Q: The target is a carrier domain-containing protein from Actinomycetes: MTAPALDDWLAEKIAGYLSVTPESVDRDRSLADYGLDSVYAVTLCGEIEDEFGLVVEPTLAWDHPTVNAMSDHLETLLGSGV

The starting binder is an antibody Fv: VH: QVQLQESGPGLVKPSETLSLTCTVSGGSIISSKYSWGWIRQPPGKGLEWIGSIARLGYTLYNPSLKSRVTISVDTSKNQFSLKMNSMTAADTAVYYCARIDVLESPDDPGRPYSVLGYWGQGTLVTVSS VL: QSALTQPPSVSGAPGQRVAISCTGSSANIGRGRGVHWYQQLPRTAPKLLIYGNNNRLSGVPDRFSGSQSGTSASLVITGLQPEDEADYFCQSRDRSLRASVFGTGTKVTVL

Folding the sequences together gives this model.
């Protein structure tokens, strides 16, 4: 079948970094307020590039600071988010 | 150049499943630049985005339709398809397939826009008992 | 408020200026994700004219221009031509709905 939805994939990655369940992640809360540090932000960019074949700026988590904002940006880059 | 053509039944009974196919010619459905979408327009009314499929099979659906919609790609036939379950009279519409382009503004490089850049001719689907 | 609001119709004589408003919310146009405009000639598929508020697609005459301010956008046609008679739709992504939403459509009539 198809890959999971991008926003769900992203919530799982963020939940893993924060050691919480994906269901407990508030997708509109600032990742900085959750304590996402620059090491995890860089790691996330690499995982996005590997999974989706995208090139993303290293400032991704700063420029799009929530799961929903980041998902929306990545969906635009993929072309799925018209 | 690139052409998109919808095909499928023009008449569907209530509660049945709609199955439409979009054939891409003059270009490859496997592309690092393009994604593919479905849009519908009830007669005399406005446009509704149904969903999109990007490379590697990633989909995004209109949440109001998500429970009954599946979009898929057949690379061997250079086609993508729409399946929509549980059709009702409210689903009567012209169905369009489209190519989705990711464009940047000349004045703001690095700010991408995902747009319905090229549309098929559309096919009328009537839901009637 | 799931759709962007447009006037149902506007009209002008050849050579005149018409403007089409597109009113949304902070969840869509107000997020700055870009407003796109489509022209639909009678009995044809829509065709993209303008993307990202003000960028004309190649081949679109410069008498078509777009703008965005706050939660609203506008398409302006100057030097109105008979072939401009069509329906026009705006489009924006809506973050709350996680969906692409279209405007209600505006019929442009050339008198």
């Amino acid at each position: 079948m198809t890959a999971p939805a991008l926003d769900d994939w992203l919530a799982e990655k963020i939940a893993g970094y924060l050691s919480v369940t994906p269901e407990s992640v508030d997708r509109d809360r600032s990742l900085a307020d959750y304590g996402l540090d620059s090491v995890y932000a860089v790691t996330l960019c690499g995982e996005i590039e590997d999974e989706f074949g995208l090139v993303v700026e290293p400032t991704l988590a700063w420029d799009h600071p929530t799961v929903n904002a980041m998902s929306d940006h990545l969906e635009t880059l993929l072309g799925s988010g018209v | 150049q690139v052409q998109l053509q919808e095909s499928g039944p023009g008449l569907v009974k209530p509660s049945e499943t709609l199955s439409l196919t979009c054939t891409v010619s003059g270009g490859s459905i496997i592309s690092s630049k393009y994604s593919w979408g479905w849009i519908r327009q009830p007669p005399g009314k406005g446009l509704e985005w149904i969903g999109s499929i990007a490379r590697l099979g990633y989909t995004l659906y209109n949440p109001s339709l998500k429970s009954r919609v599946t979009i898929s790609v057949d690379t061997s036939k250079n086609q993508f398809s729409l399946k929509m379950n549980s059709m009702t009279a409210a689903d009567t519409a012209v169905y369009y397939c489209a190519r989705i382009d990711v464009l940047e503004s000349p004045d703001d490089p690095g700010r991408p826009y995902s747009v319905l850049g090229y549309w098929g001719q559309g096919t009328l689907v009537t839901v009637s008992s | 408020q799931s759709a962007l609001t447009q006037p149902p119709s506007v009209s002008g004589a050849p050579g005149q200026r018409v403007a089409i408003s597109c009113t949304g919310s902070s969840a869509n146009i107000g997020r700055g994700r870009g407003v796109h405009w489509y022209q639909q000639l009678p009995r044809t598929a829509p065709k993209l004219l303008i993307y990202g508020n003000n960028n004309r697609l190649s081949g679109v005459p410069d008498r078509f221009s777009g703008s965005q301010s706050g939660t609203s956008a506008s398409l302006v046609i100057t030097g109105l031509q008979p072939e401009d008679e069509a329906d026009y739709f705006c489009q924006s992504r809506d973050r709350s709905l996680r969906a692409s939403v279209f405007g209600t459509g505006t019929k442009v009539t050339v008198l």

How does it sit on the target?

A: It gathers around the target's C-terminal tail, Gly79 to Val82, and the preceding helix. All structures and binding outcomes here are computed, not measured. Binder residues are marked HC or LC for heavy or light chain, unmarked residues are the target's, and numbering is sequential along each chain.

HC Ile100, HC Ser114 and HC Leu116 surround Val82, while HC Ser35 hydrogen-bonds to the Leu78 backbone. HC Tyr58 lies against Ala3 and Phe52, and LC arginines form salt bridges with Asp7, Asp28, Asp72 and Glu75.

Q: What does HC Ser35Asn + HC Pro112His do?

A: This mutant ranks far lower than the start, which remains the baseline. The serine bonds to Leu78, and the proline rests on His73, Thr76 and Leu77. The mutant cannot be placed reliably, so contacts cannot show which substitution is responsible.

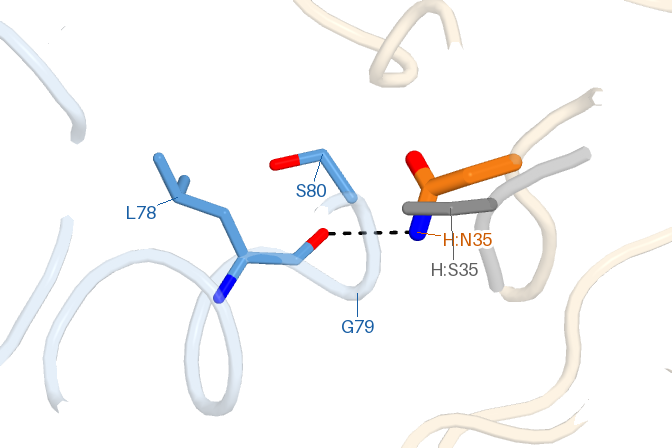
HC Ser35Asn near Leu78, Gly79 and Ser80, with the old side chain gray, the new one orange and target residues blue. Only one of the repeated predictions is pictured each time, with dashes for its possible hydrogen bonds; the description keeps to bonds found in a majority of the models.

Q: And HC Gly57Val + HC Ser114Gln?

A: Computed binding goes down sharply. HC Gly57 has no persistent target contact, whereas HC Ser114 fits against Thr76 and Val82. Glutamine may be too long for that space, but there is no dependable pose to confirm it.

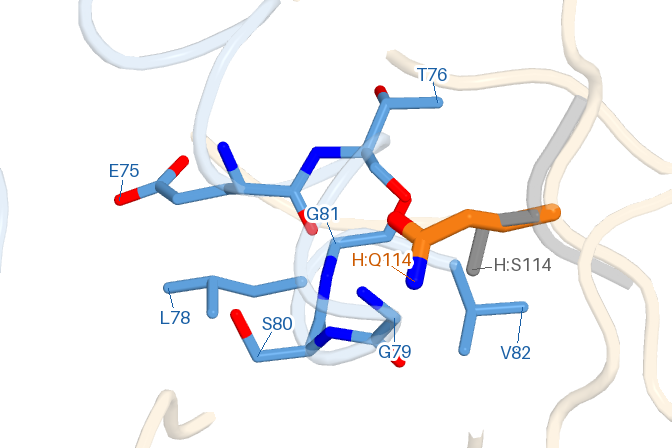
HC Ser114Gln overlaid on the baseline pose, beside Thr76, Gly79 and Val82.

Q: How does HC Leu56Asn + HC Leu60Phe fare?

A: It ranks higher and becomes the baseline. The asparagine keeps leucine's contact with Phe52 and adds a hydrogen bond to its backbone. The phenylalanine still touches Ser80, but its larger ring also reaches nonpolar Ala3 and Leu78. HC Tyr58 gains Met1 and Pro4, while HC Ser52 lets go of Ser80. Either substitution, or both, could supply the gain.

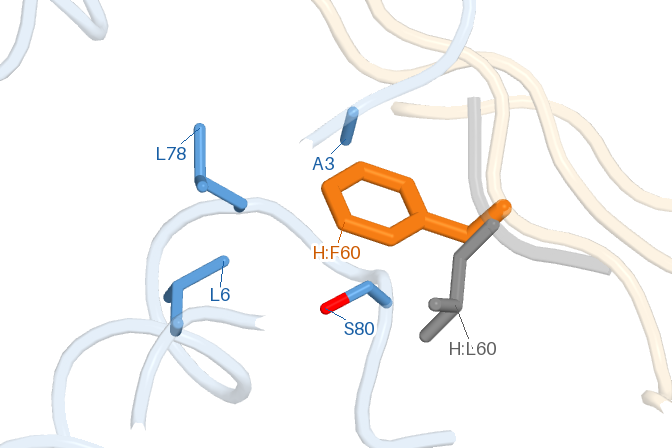
HC Leu60Phe among Ala3, Leu6, Leu78 and Ser80, with the old binder overlaid on the new pose.

Q: What about HC Tyr58Arg + HC Ile100Arg?

A: The pair is predicted to destabilize the complex greatly, leaving no reliable pose. The tyrosine covers Met1, Ala3, Pro4 and Phe52 and hydrogen-bonds to Glu51, and the isoleucine meets Gly79 and Val82. These largely nonpolar surfaces probably suit charged arginines poorly.

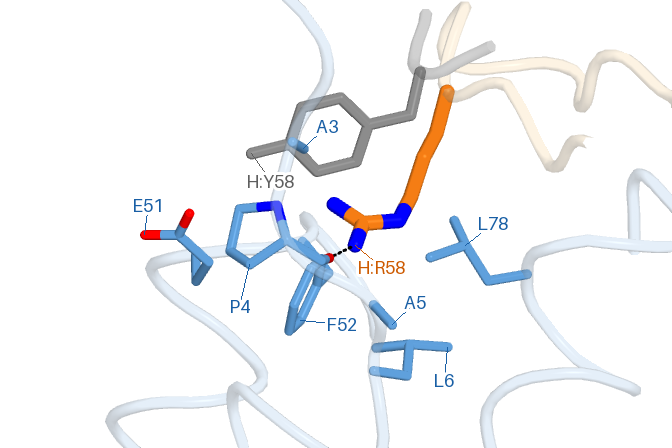
HC Tyr58Arg beside Ala3, Pro4, Glu51 and Phe52.

Q: What happens with HC Pro112His + HC Tyr113Phe + HC Ser114Ala?

A: Computed binding goes up, and all three are carried forward. The histidine retains only Leu77 from proline's packing partners, and the phenylalanine, like the tyrosine, just grazes Thr76. The alanine gives up serine's hydrogen bond to the Val82 backbone but nestles against Gly79 as well as Thr76 and Val82. A methyl group may suit this tight spot, though its effect is not isolated.

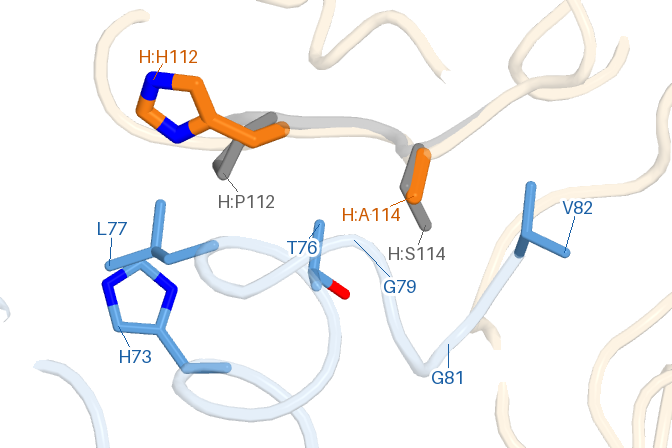
HC Ser114Ala and HC Pro112His with His73, Thr76, Leu77, Gly79 and Val82.

Q: And HC Ile100Leu + LC Arg33Tyr?

A: That mutant ranks lower. Leucine, branched differently from isoleucine, loses the close fit with Gly79 and Val82. The tyrosine still touches Asp72, but lacks the arginine's hydrogen bond to that backbone and its salt bridges to Asp72 and Glu75. LC Arg93 picks up a bridge to Asp72, apparently without making up the difference.

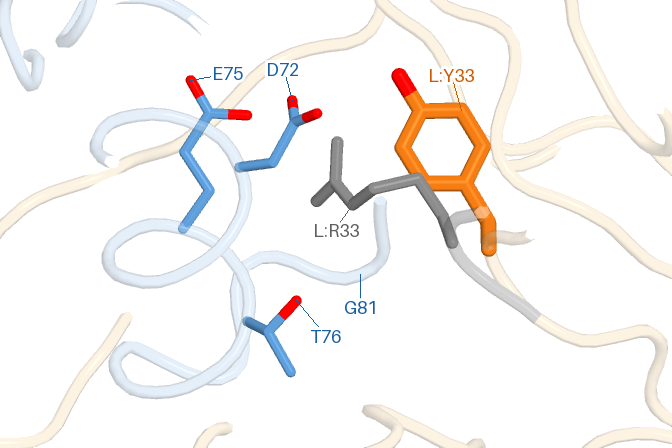
LC Arg33Tyr near Asp72, Glu75 and Thr76.

Q: What comes of HC Tyr58Met + HC Ala114Tyr + HC Val115Phe?

A: Computed binding goes down steeply, and the new contacts cannot be assigned. Methionine removes the ring lying across the target's N-terminus, and tyrosine may overfill the alanine's space. HC Val115 only brushes Val82 in the baseline, so its part is unclear.

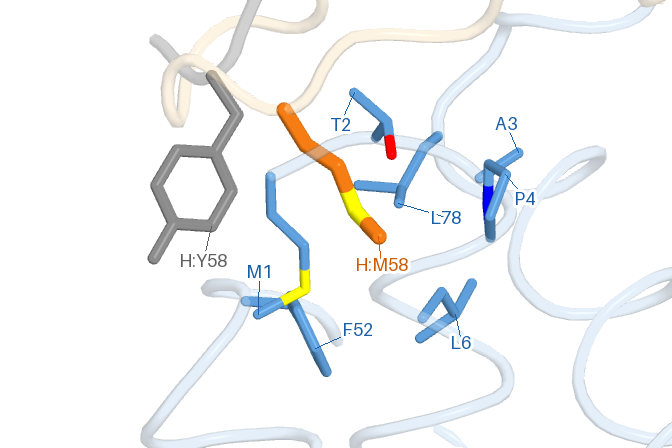
HC Tyr58Met beside Met1, Ala3, Pro4 and Phe52.

Q: How about HC Asn56Val + HC Phe60Tyr + HC Ala114Leu?

A: It ranks far lower, with no trustworthy pose. Valine's side chain cannot hydrogen-bond to Phe52, tyrosine adds a hydroxyl to the ring beside Ala3 and Ser80, and leucine adds bulk where alanine meets the tail. Any of these could contribute.

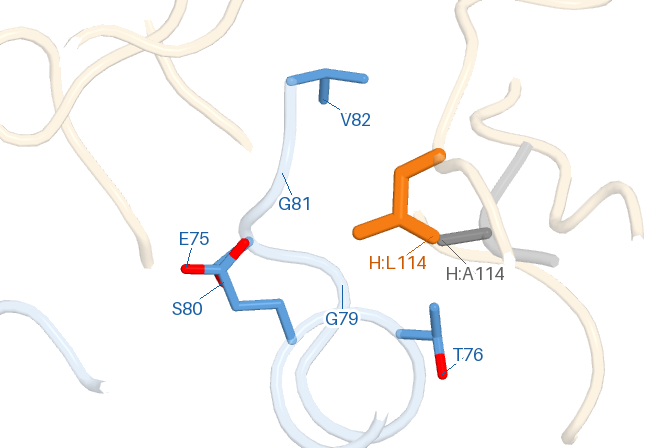
HC Ala114Leu with Thr76, Gly79 and Val82.

Q: What does HC Thr59Lys + HC Ala114Thr do?

A: It is predicted to destabilize the complex. The lysine keeps the backbone-to-backbone bonds with Met1 and Ala3 but loses threonine's side-chain bond to Met1. HC Thr114 trades packing against Thr76 for a bond to its backbone and also touches Gly81, while HC Ile100 loses Gly79 and HC His112 loses Leu77. Even modest extra bulk may unsettle the neighbors.

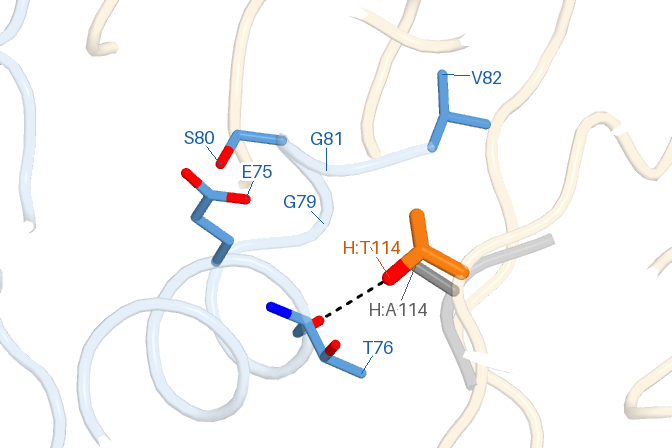
HC Ala114Thr beside Thr76, Gly79, Gly81 and Val82.

Q: And HC Phe60Leu + HC Ile100Leu?

A: Computed binding goes down a long way, and the pose becomes uncertain. The ring against Ala3 and Ser80 is removed, along with the isoleucine against Gly79 and Val82. The earlier mutant containing HC Ile100Leu keeps a pose, which suggests that the ring matters, although the accompanying substitutions differ.

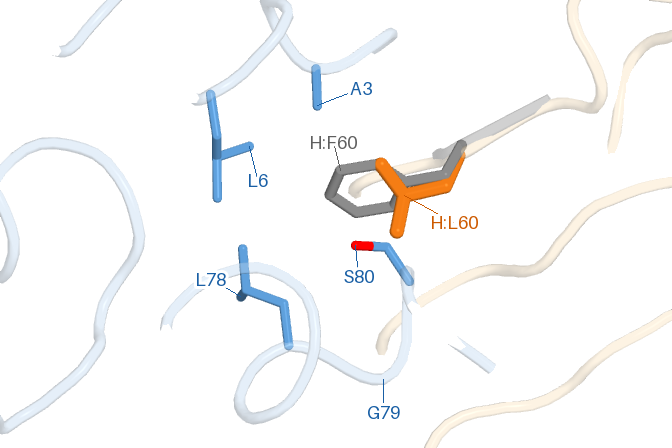
HC Phe60Leu overlaid on the baseline pose, near Ala3, Leu78 and Ser80.

Q: What is the effect of HC Arg55Gln + LC Ser100Ala?

A: This pair is predicted to stabilize the complex and joins the baseline. The glutamine loses arginine's bond to the Leu77 backbone and only skims the target. The alanine replaces serine's bond to the Val82 backbone with nonpolar contact. HC Trp49 now also touches Val82, and LC Gln91 bonds to its backbone, so a better enclosure of this terminal valine is a plausible explanation.

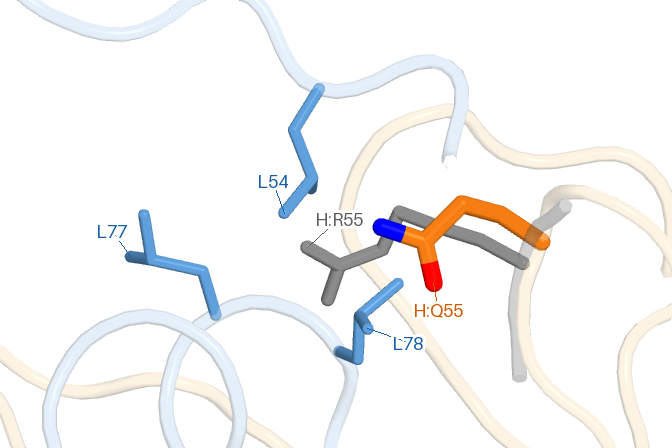
HC Arg55Gln near Leu54, Leu77 and Leu78.

Q: How does HC Ala54Phe + LC Arg93Lys compare?

A: It ranks much lower. The phenylalanine touches Leu78 as alanine does. The lysine keeps the Glu75 salt bridge, the Ser80 backbone bond and the Gly81 contact, but loses Val82. Crowding at Leu78 is possible, yet these small contact changes do not explain so large a drop.

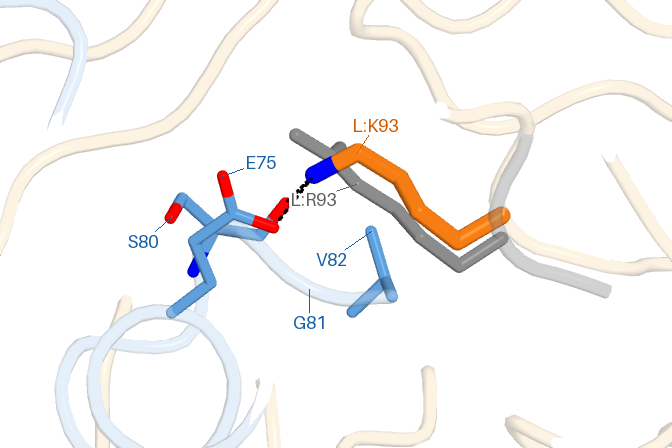
LC Arg93Lys with Glu75, Ser80, Gly81 and Val82.

Q: What about HC Ser35Asn + LC Arg95Trp?

A: Strong destabilization is predicted. The asparagine keeps the Leu78 bond and adds others to Gly79 and Ser80. The tryptophan merely rests on Asp72, whereas the arginine bridges Asp7 and Asp72 and bonds to Asn68. The pose shifts, and HC Asn56 leaves Phe52. Added hydrogen bonds need not help when charge pairing and fit are lost elsewhere.

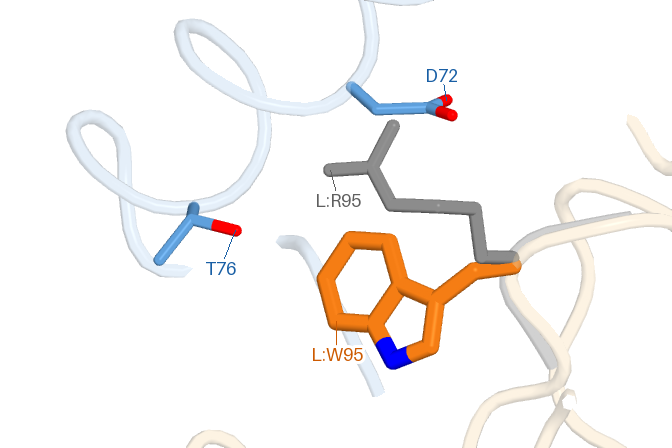
LC Arg95Trp near Asp72 and Thr76, with the old binder overlaid on the new pose.

Q: And HC His112Leu + HC Gly117Leu?

A: Computed binding goes up, making this the baseline. HC Leu112 grazes His73 and Thr76 much as histidine does, and also Leu77, while HC position 117 has no lasting target contact before or after. HC Gln55 gains a bond to the Leu77 backbone, but the contacts otherwise offer little explanation.

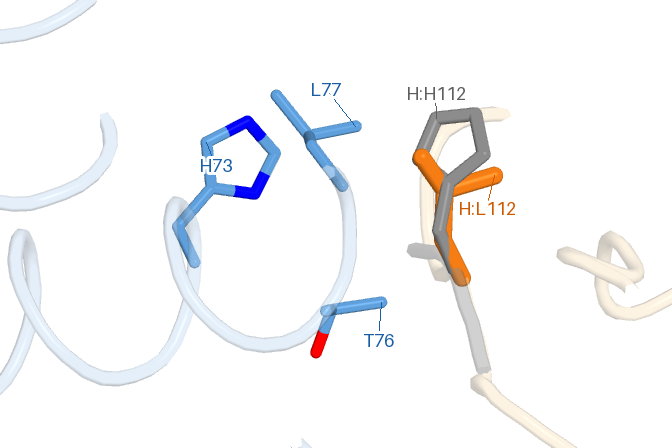
HC His112Leu beside His73, Thr76 and Leu77.

Q: What happens with HC Ala54Thr + HC Tyr61Leu?

A: The mutant ranks far lower. The alanine's contact with Leu78 and the tyrosine's with Thr2 both become marginal. HC Gln55 also loses its Leu77 bond, and HC Asn56 its packing with Phe52. A branched, polar threonine may keep this loop from seating closely.

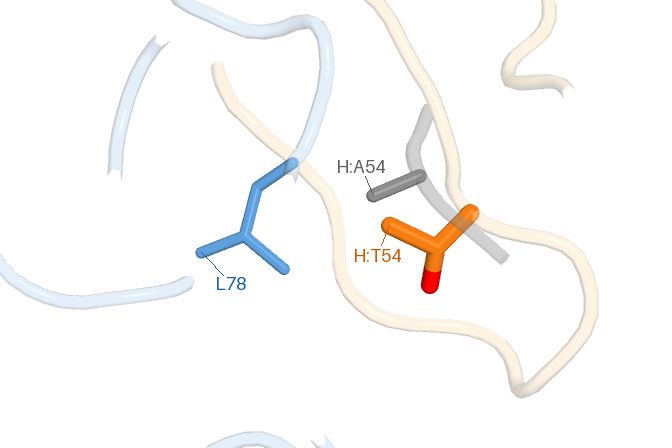
HC Ala54Thr next to Leu78.

Q: And HC Ala54Val + HC Tyr58Gly + HC Leu112Ile?

A: Computed binding goes down heavily. The valine still meets Leu78, and the isoleucine sits more closely against His73, Thr76 and Leu77. Glycine, however, surrenders tyrosine's Glu51 bond and its broad contact with Met1 through Pro4 and Phe52, barely reaching Met1. That loss is a likely contributor.

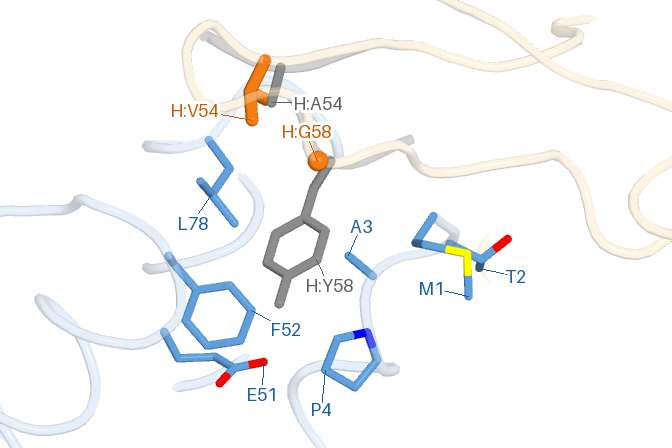
HC Tyr58Gly and HC Ala54Val with Met1 through Pro4, Glu51, Phe52 and Leu78.

Q: Which design is best overall?

A: The baseline carrying HC Arg55Gln + HC Leu56Asn + HC Leu60Phe + HC Pro112Leu + HC Tyr113Phe + HC Ser114Ala + HC Gly117Leu + LC Ser100Ala. It ranks far higher than the start, and its interface is predicted with confidence.

Its sequence is: VH: QVQLQESGPGLVKPSETLSLTCTVSGGSIISSKYSWGWIRQPPGKGLEWIGSIAQNGYTFYNPSLKSRVTISVDTSKNQFSLKMNSMTAADTAVYYCARIDVLESPDDPGRLFAVLLYWGQGTLVTVSS VL: QSALTQPPSVSGAPGQRVAISCTGSSANIGRGRGVHWYQQLPRTAPKLLIYGNNNRLSGVPDRFSGSQSGTSASLVITGLQPEDEADYFCQSRDRSLRAAVFGTGTKVTVL

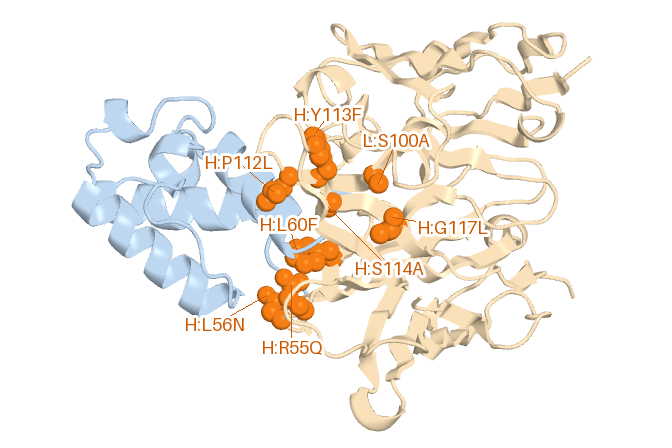
The whole final complex, with the target pale blue, the binder pale orange and side chains that differ from the start as orange spheres.

Q: What does this target want from a binder?

A: Since the substitutions come in groups, preferences at single positions are inferences. The predictions favor a snug, mostly nonpolar pocket for Val82, with alanine at HC 114 and LC 100 and isoleucine at HC 100. Beside Leu78 they favor small residues, HC Ser35 and HC Ala54. Across the N-terminus and Phe52 they favor aromatic HC Tyr58 and HC Phe60, with HC Asn56 and HC Thr59 bonding to the target's backbone. Arginines at LC 33, 93, 95 and 98 complement acidic Asp7, Asp8, Asp72 and Glu75.

They disfavor enlarging HC 35 or 54, putting anything bigger than serine at HC 114, replacing HC Tyr58 or HC Ile100, and exchanging salt-bridging LC arginines for aromatic residues.